Student: What are we starting from?

Tutor: The target is an MscS domain-containing mechanosensitive channel protein from an uncultured Caudovirales phage, and the binder is a nanobody.

Target sequence: MLNLTDIRSTIISGHLSNEELDTLQTAITFARNQIAKRNTRSFIKGDTVKFTSNRNGVEHRGTVEKVGIKNIVVRTHVGLYRVPANMIEGY

Starting nanobody: QVQLVESGGGLVQAGASLRLSCAASGSVSSDDILYQGWYRQAPGKQRELVAAINIARGRINYADSVKGRFTISRDRAKNMVYLQMNSLKPEDTAVYYCNFIIREGDIELESWGQGTQVTVSS

Predicted complex (target, then binder):
Amino acid sequence: MLNLTDIRSTIISGHLSNEELDTLQTAITFARNQIAKRNTRSFIKGDTVKFTSNRNGVEHRGTVEKVGIKNIVVRTHVGLYRVPANMIEGY
Amino acid sequence: QVQLVESGGGLVQAGASLRLSCAASGSVSSDDILYQGWYRQAPGKQRELVAAINIARGRINYADSVKGRFTISRDRAKNMVYLQMNSLKPEDTAVYYCNFIIREGDIELESWGQGTQVTVSS
């Protein structure tokens, strides 16, 4: 069974070619798009959700205000966040 | 957390000028501010755009009713936005709100101030 630590170690090792890294990037992009599609079909206004800032690691919680094509707007105590749909999780 | 605070409102007579200021508190990099705007809301009316700087696109927009009289500007280093309001009219009477859109990695925060009252007497 592959674990995340081994996958990450392989990627940062310097042993993968640029072409191999491009292939991985394409796969990651596809997977993120599939998560986004699932989320935009699954969440509706009023749902409780969470998301984590990829800048500082802070977790935010709120309620769905609007579901867009690629983004979900979440109402929190500090304001409205516009969040890429792949980053949204239920809780 | 980011908090926005407006200042500079007050009671003035028609034809006077006011300058509104809005400051962001908290740790906000100027490179992360994507949009700074002023909106207003008169009693019984919906909030409307007055002026905005779309920093990401390098554009400034004004409501038709304020063109030539109001000027929006910013201080990048201080994360501040200003609204110079000249030739004020009674119909400019409203609560004025500042609004920032701030990037946090791949997410965006839309933040609003609590508002400052502007009253223009005839």
């Amino acid at each position: 069974m592959l674990n995340l630590t081994d996958i990450r170690s392989t990627i940062i090792s310097g042993h993968l070619s640029n072409e191999e890294l491009d292939t991985l990037q394409t796969a990651i992009t596809f997977a993120r798009n599939q998560i986004a599609k699932r989320n935009t079909r699954s969440f509706i206004k009023g749902d409780t959700v969470k998301f984590t800032s990829n800048r500082n690691g802070v977790e935010h919680r709120g309620t769905v205000e609007k579901v867009g094509i690629k983004n979900i707007v979440v109402r929190t105590h500090v304001g409205l966040y516009r969040v890429p749909a792949n980053m949204i999780e239920g809780y | 957390q980011v908090q926005l605070v407006e200042s500079g409102g007050g009671l003035v007579q028609a034809g006077a000028s006011l300058r509104l200021s809005c400051a962001a508190s908290g740790s906000v990099s100027s490179d992360d501010i994507l949009y700074q705007g002023w909106y207003r809301q008169a009693p019984g009316k919906q909030r409307e755009l007055v002026a905005a700087i779309n920093i990401a696109r390098g554009r400034i927009n004004y409501a038709d009713s304020v063109k030539g009289r109001f000027t929006i500007s910013r201080d990048r280093a201080k994360n501040m936005v200003y609204l110079q309001m000249n030739s004020l009219k009674p119909e400019d009477t409203a609560v004025y709100y500042c609004n920032f859109i701030i990037r946090e990695g791949d997410i965006e925060l839309e933040s609003w101030g609590q508002g400052t009252q502007v009253t223009v007497s005839s």

Numbering is sequential along each chain, with no antibody scheme. All structures and outcomes here are model predictions, untested by experiment.

Student: How does the nanobody sit?

Tutor: Its CDR3 lies along a target strand, with E108 and E110 making backbone hydrogen bonds to target R82 and L80. Binder I107 rests on target F51, S53, Y81, V83 and M87, and binder L109 on target V78, G79 and Y81. Binder E104 hydrogen-bonds to target S53, N56 and Y81, and binder D106 to target N54. Target R55 forms a salt bridge with binder D32 but also lies near the positive binder R103.

Each design mutates the template, meaning the best binder so far, and is compared with it.

Student: After the S111→P mutation, does predicted binding go down?

Tutor: Yes, sharply. Binder S111, in CDR3, has no lasting target contact, yet the proline design finds no reliable pose. Lost contacts cannot explain that; proline may restrict the backbone unfavorably in this template.

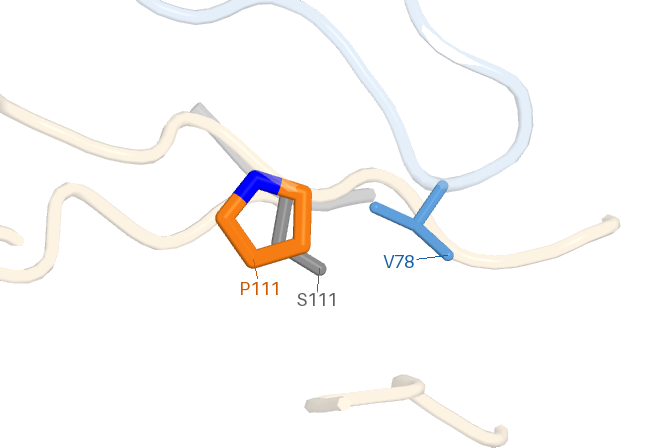
Binder S111→P beside target V78, with the old side chain gray, the new one orange and target residues blue. In every panel, a dashed line is a polar contact in that particular model; some don't hold up in repeat predictions, and the text doesn't count them.

Student: Pick the word for predicted binding with R59→K: stronger or weaker?

Tutor: Neither; about equal. This CDR2 position keeps its positive charge and stays clear of the target with either residue. The template keeps R59.

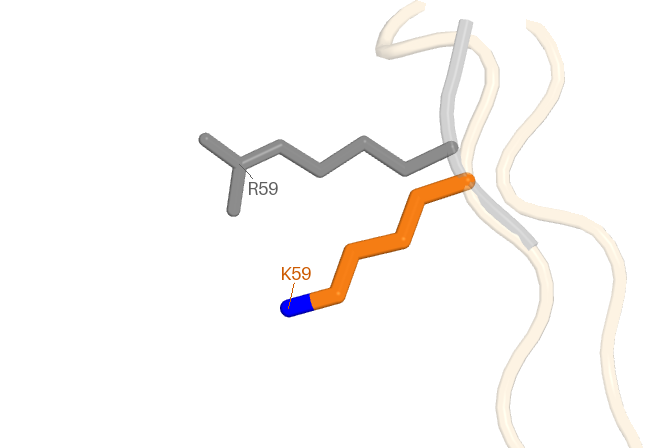
Binder R59→K, with no target residue near enough to draw.

Student: Is G105→N + L109→N expected to be neutral for binding?

Tutor: No, it is highly detrimental, with no dependable pose. Binder G105 only grazes target N54 and R55, whereas L109 covers target V78, G79 and Y81. A polar amide probably suits that surface poorly, though losing glycine's flexibility could also matter.

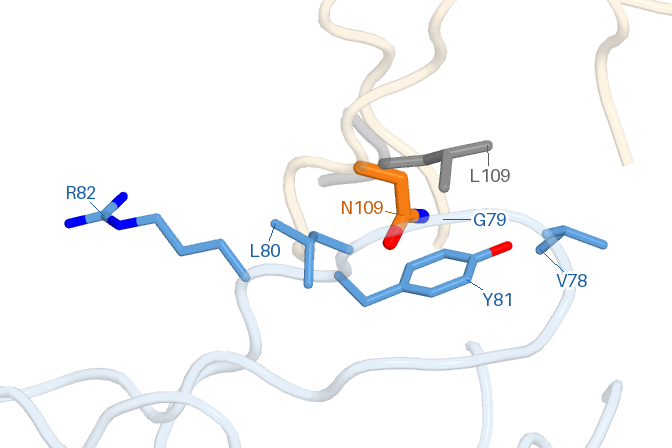
Binder L109→N overlaid on the template's pose, beside target V78 and G79 through R82.

Student: Would I107→D likely compromise the hold on the target?

Tutor: Yes, severely; the model cannot place the binder with confidence. Isoleucine covers the largely hydrophobic patch around target F51, Y81, V83 and M87. Aspartate would put a charge there, presumably shedding water without gaining a partner.

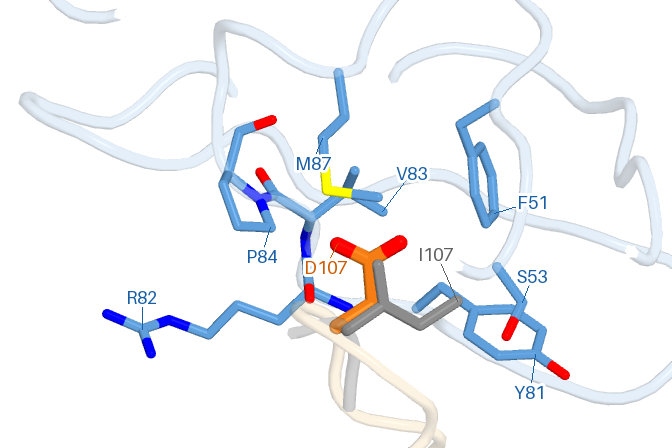
Binder I107→D overlaid on the template's pose, near target F51, Y81, V83 and M87.

Student: Does G105→D + E110→G retain less predicted affinity than the template?

Tutor: Yes, far less, and its pose is uncertain. Glycine at 110 could loosen the backbone that pairs with target L80, while aspartate at 105 could strain the binder's loop near target N54 and R55. Either may be responsible.

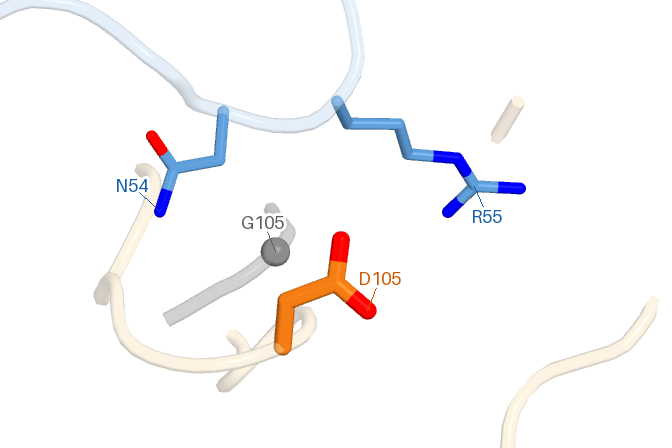
Binder G105→D beside target N54 and R55.

Student: What is the expected binding outcome of E110→T?

Tutor: Likely comparable to the template. Threonine keeps the backbone hydrogen bond to target L80, suggesting that glutamate's charge is dispensable here. With no clear gain, E110 stays.

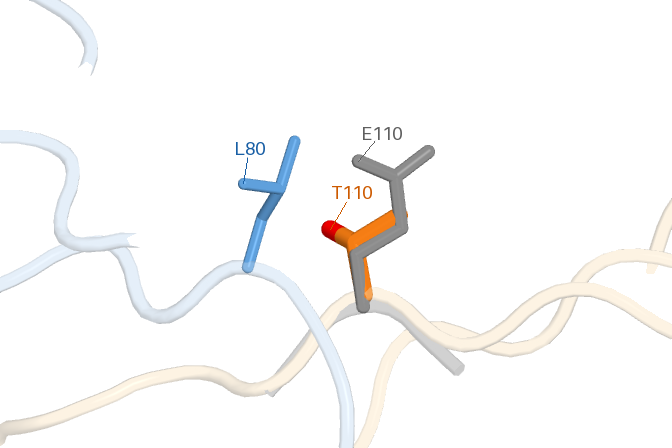
Binder E110→T beside target L80.

Student: Does modelled binding drop after I107→M?

Tutor: No, it rises instead. Methionine touches the same target residues, F51, S53, Y81, V83 and M87, and its longer, flexible chain may fit them more snugly. Nearby, binder E104 loses its hydrogen bond to target N56 but now leans on target Y81. This becomes the template.

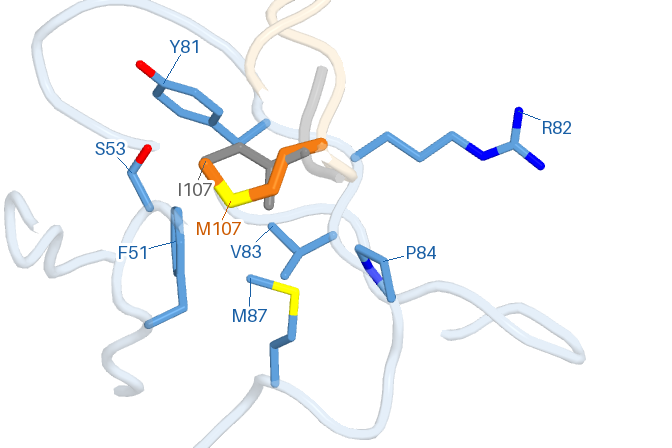
Binder I107→M among target F51, S53, Y81, V83 and M87.

Student: Is M107→S + E110→P predicted to bind more strongly or more weakly?

Tutor: Much more weakly, without a trustworthy pose. Serine is too small and polar to cover methionine's patch. Proline lacks the backbone NH used in strand pairing, so it may disrupt the link to target L80. Their shares cannot be separated.

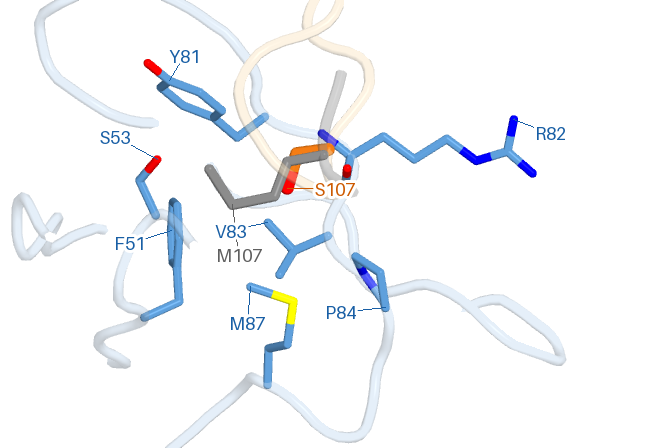
Binder M107→S overlaid on the template's pose, near target F51, Y81, V83 and M87.

Student: Is D32→W + E108→T a neutral change in the predictions?

Tutor: No, it's beneficial. In CDR1, position 32 trades its salt bridge with target R55 for tryptophan packing against that arginine, which can be a favorable pairing. T108 keeps the backbone bond to target R82, and threonine generally suits strands. Neither can take sole credit, and both enter the template.

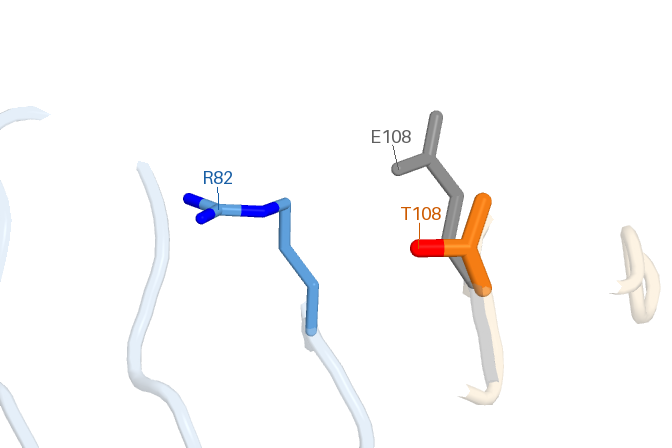
Binder E108→T beside target R82.

Student: Is Y35→R + S111→P likely to weaken the hold?

Tutor: Yes, a large loss is predicted. Position 35, in CDR1, makes no lasting target contact with either residue, and 111 only brushes target V78 before and after. The contacts leave this unexplained; the binder's own shape may suffer.

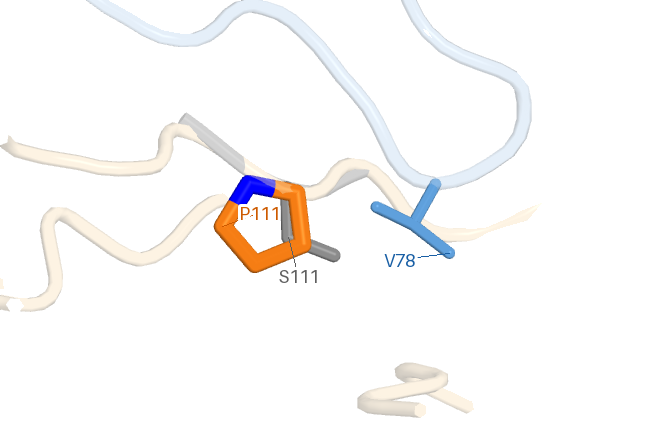
Binder S111→P next to target V78.

Student: Does W32→E + T108→F have less computed affinity than the template?

Tutor: Yes, it has less. E32 makes a salt bridge with target R55, and F108 adds packing on target R82 while keeping the backbone bond. However, binder R103 loses a backbone hydrogen bond to target R55. The added contacts evidently do not ensure a better fit, though which mutation hurts is unclear.

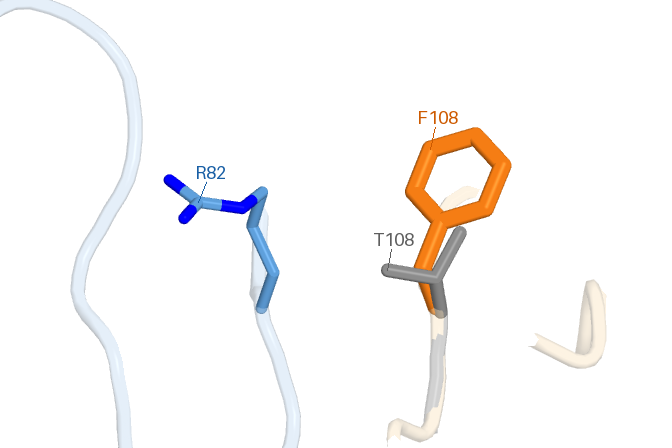
Binder T108→F beside target R82.

Student: How is Q36→L + S111→P expected to compare with the template?

Tutor: Likely improved. Position 36, in CDR1, has no steady target contact either way, and P111 only skims target V78 and G79. The main change is at binder framework residue W112, which now packs against target R75 and hydrogen-bonds to the backbones of target T76 and V78. Meanwhile, binder E104 stops packing on target S53, and binder L109 on target V78.

Student: But S111→P is also in designs predicted to be much weaker.

Tutor: So its effect seems to depend on context. L36 may help the binder adopt a shape in which proline presents W112 well, but Q36→L never appears alone. Both join the template.

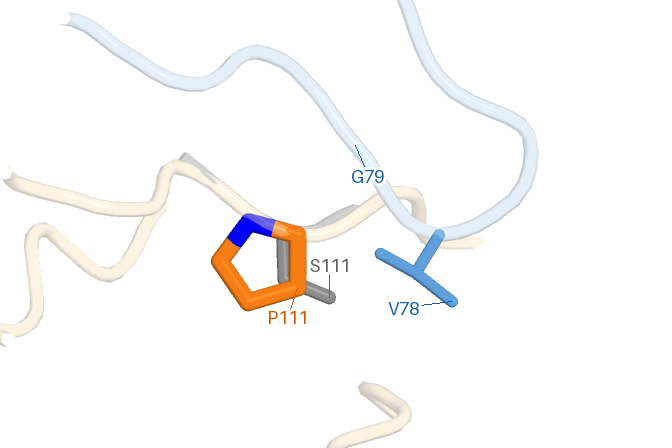
Binder S111→P beside target V78 and G79.

Student: With T108→Y + E110→W, does predicted binding fall?

Tutor: Yes, steeply. Both backbone bonds survive, Y108 packs on target R82, and W110 on target L80, Y81 and R82. Yet binder W112 loses its contacts with target R75 and T76, and binder E104 shifts its packing from target Y81 to S53. The two bulky rings may push CDR3 out of its preferred position.

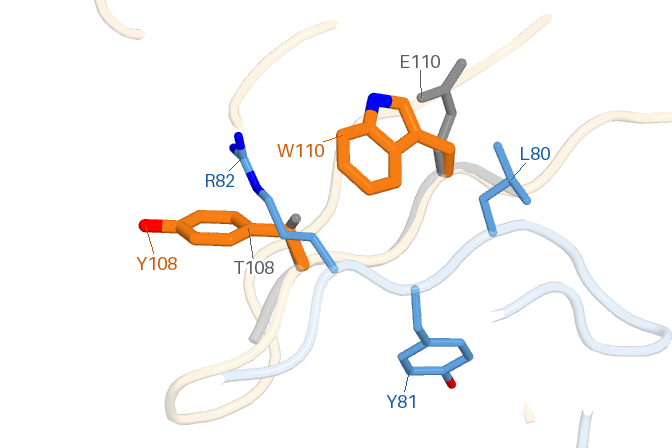
Binder T108→Y + E110→W beside target L80, Y81 and R82.

Student: Stronger or weaker predicted binding for R103→G + M107→E?

Tutor: Far weaker, with no settled pose. Glutamate brings a charge to the hydrophobic patch, as aspartate does in I107→D. Glycine might also loosen the backbone through which binder R103 bonds to target R55.

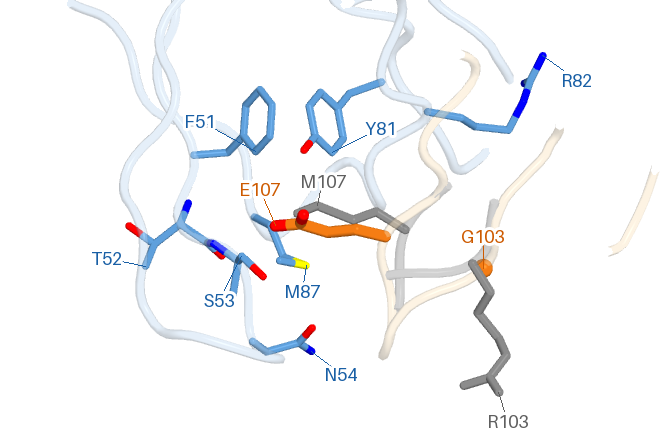
Binder R103→G + M107→E overlaid on the template's pose, near target F51, N54, Y81 and M87.

Student: Does the model treat E104→I + D106→R as neutral?

Tutor: No, as very damaging, and it finds no convincing pose. Isoleucine cannot reproduce E104's hydrogen bonds to target S53 and Y81. Arginine replaces the short acid that bonds to target N54 and brings positive charge toward target R55. Both could contribute.

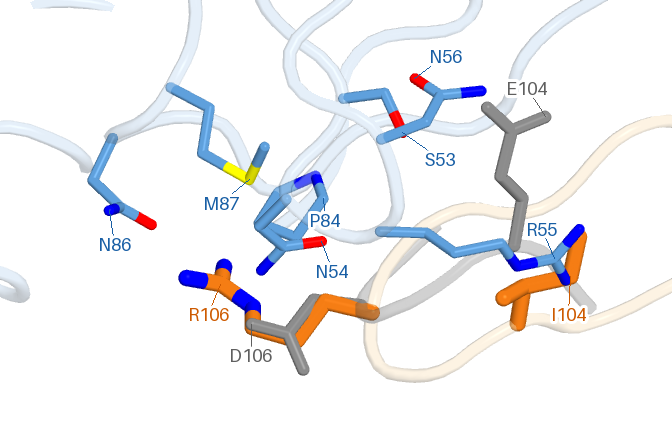
Binder E104→I + D106→R overlaid on the template's pose, near target S53, N54, R55 and N56.

Student: Would E104→T be expected to loosen the hold?

Tutor: Yes, greatly, leaving the pose in doubt. Threonine can hydrogen-bond, but it is probably too short to bridge target S53 and Y81, and it lacks glutamate's negative charge beside target R55.

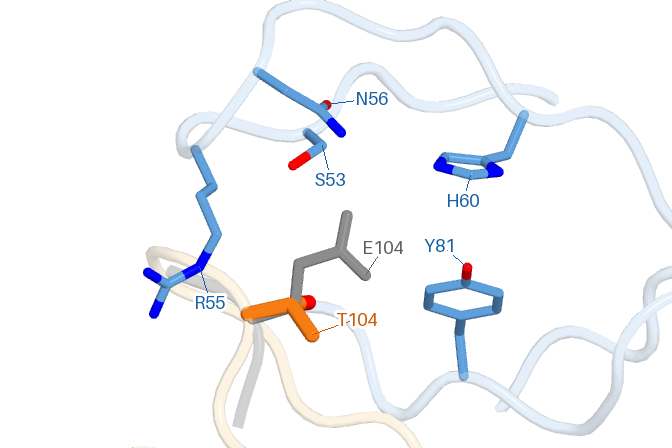
Binder E104→T overlaid on the template's pose, near target S53, R55 and Y81.

Student: Is less affinity predicted for L109→D than for the template?

Tutor: Yes, much less, again without a credible pose. Leucine lies against target G79 and the ring of target Y81. Aspartate presumably gives up that nonpolar fit, consistent with the loss for the design containing L109→N.

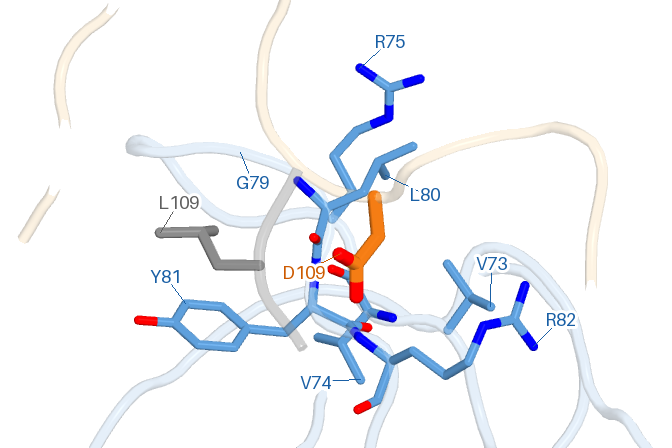
Binder L109→D overlaid on the template's pose, near target G79, L80 and Y81.

Student: Which design is best overall?

Tutor: The one carrying D32→W + Q36→L + I107→M + E108→T + S111→P. It is predicted to bind far better than the start, with a confidently modelled interface.

Final nanobody: QVQLVESGGGLVQAGASLRLSCAASGSVSSDWILYLGWYRQAPGKQRELVAAINIARGRINYADSVKGRFTISRDRAKNMVYLQMNSLKPEDTAVYYCNFIIREGDMTLEPWGQGTQVTVSS

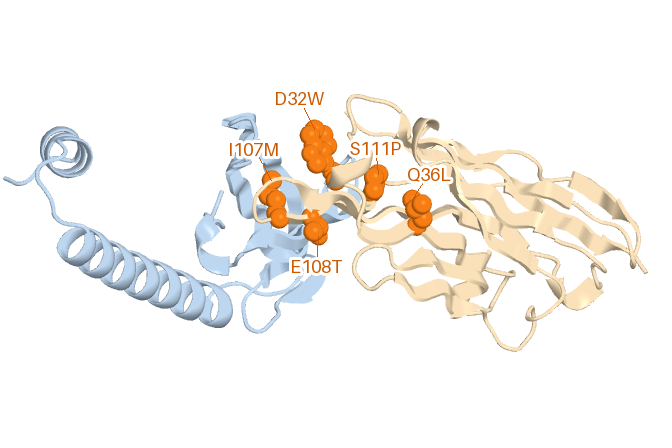
The final complex, with the target pale blue, the binder pale orange and side chains that differ from the start as orange spheres.

Student: So what does this target want from a binder?

Tutor: The predictions favor a CDR3 paired with the target strand at L80 and R82, anchored by hydrophobic side chains. Binder position 107 prefers methionine over isoleucine on the patch around target F51, and 109 suits leucine against target Y81. Glutamate at 104 holds target S53 and Y81, while aspartate at 106 engages target N54.

Binder positions 108 and 110 work mainly through their backbones and accept threonine. W32 against target R55 is favored together with T108. L36 with P111 is favored too, accompanying binder W112's contacts around target R75 to V78.

The predictions argue against acidic residues at 107 or 109, a shortened side chain at 104, and P111 without L36. More tentatively, because these appear only in combinations, avoid replacing G105, putting glycine or proline at 110, or adding large aromatic rings at 108 and 110.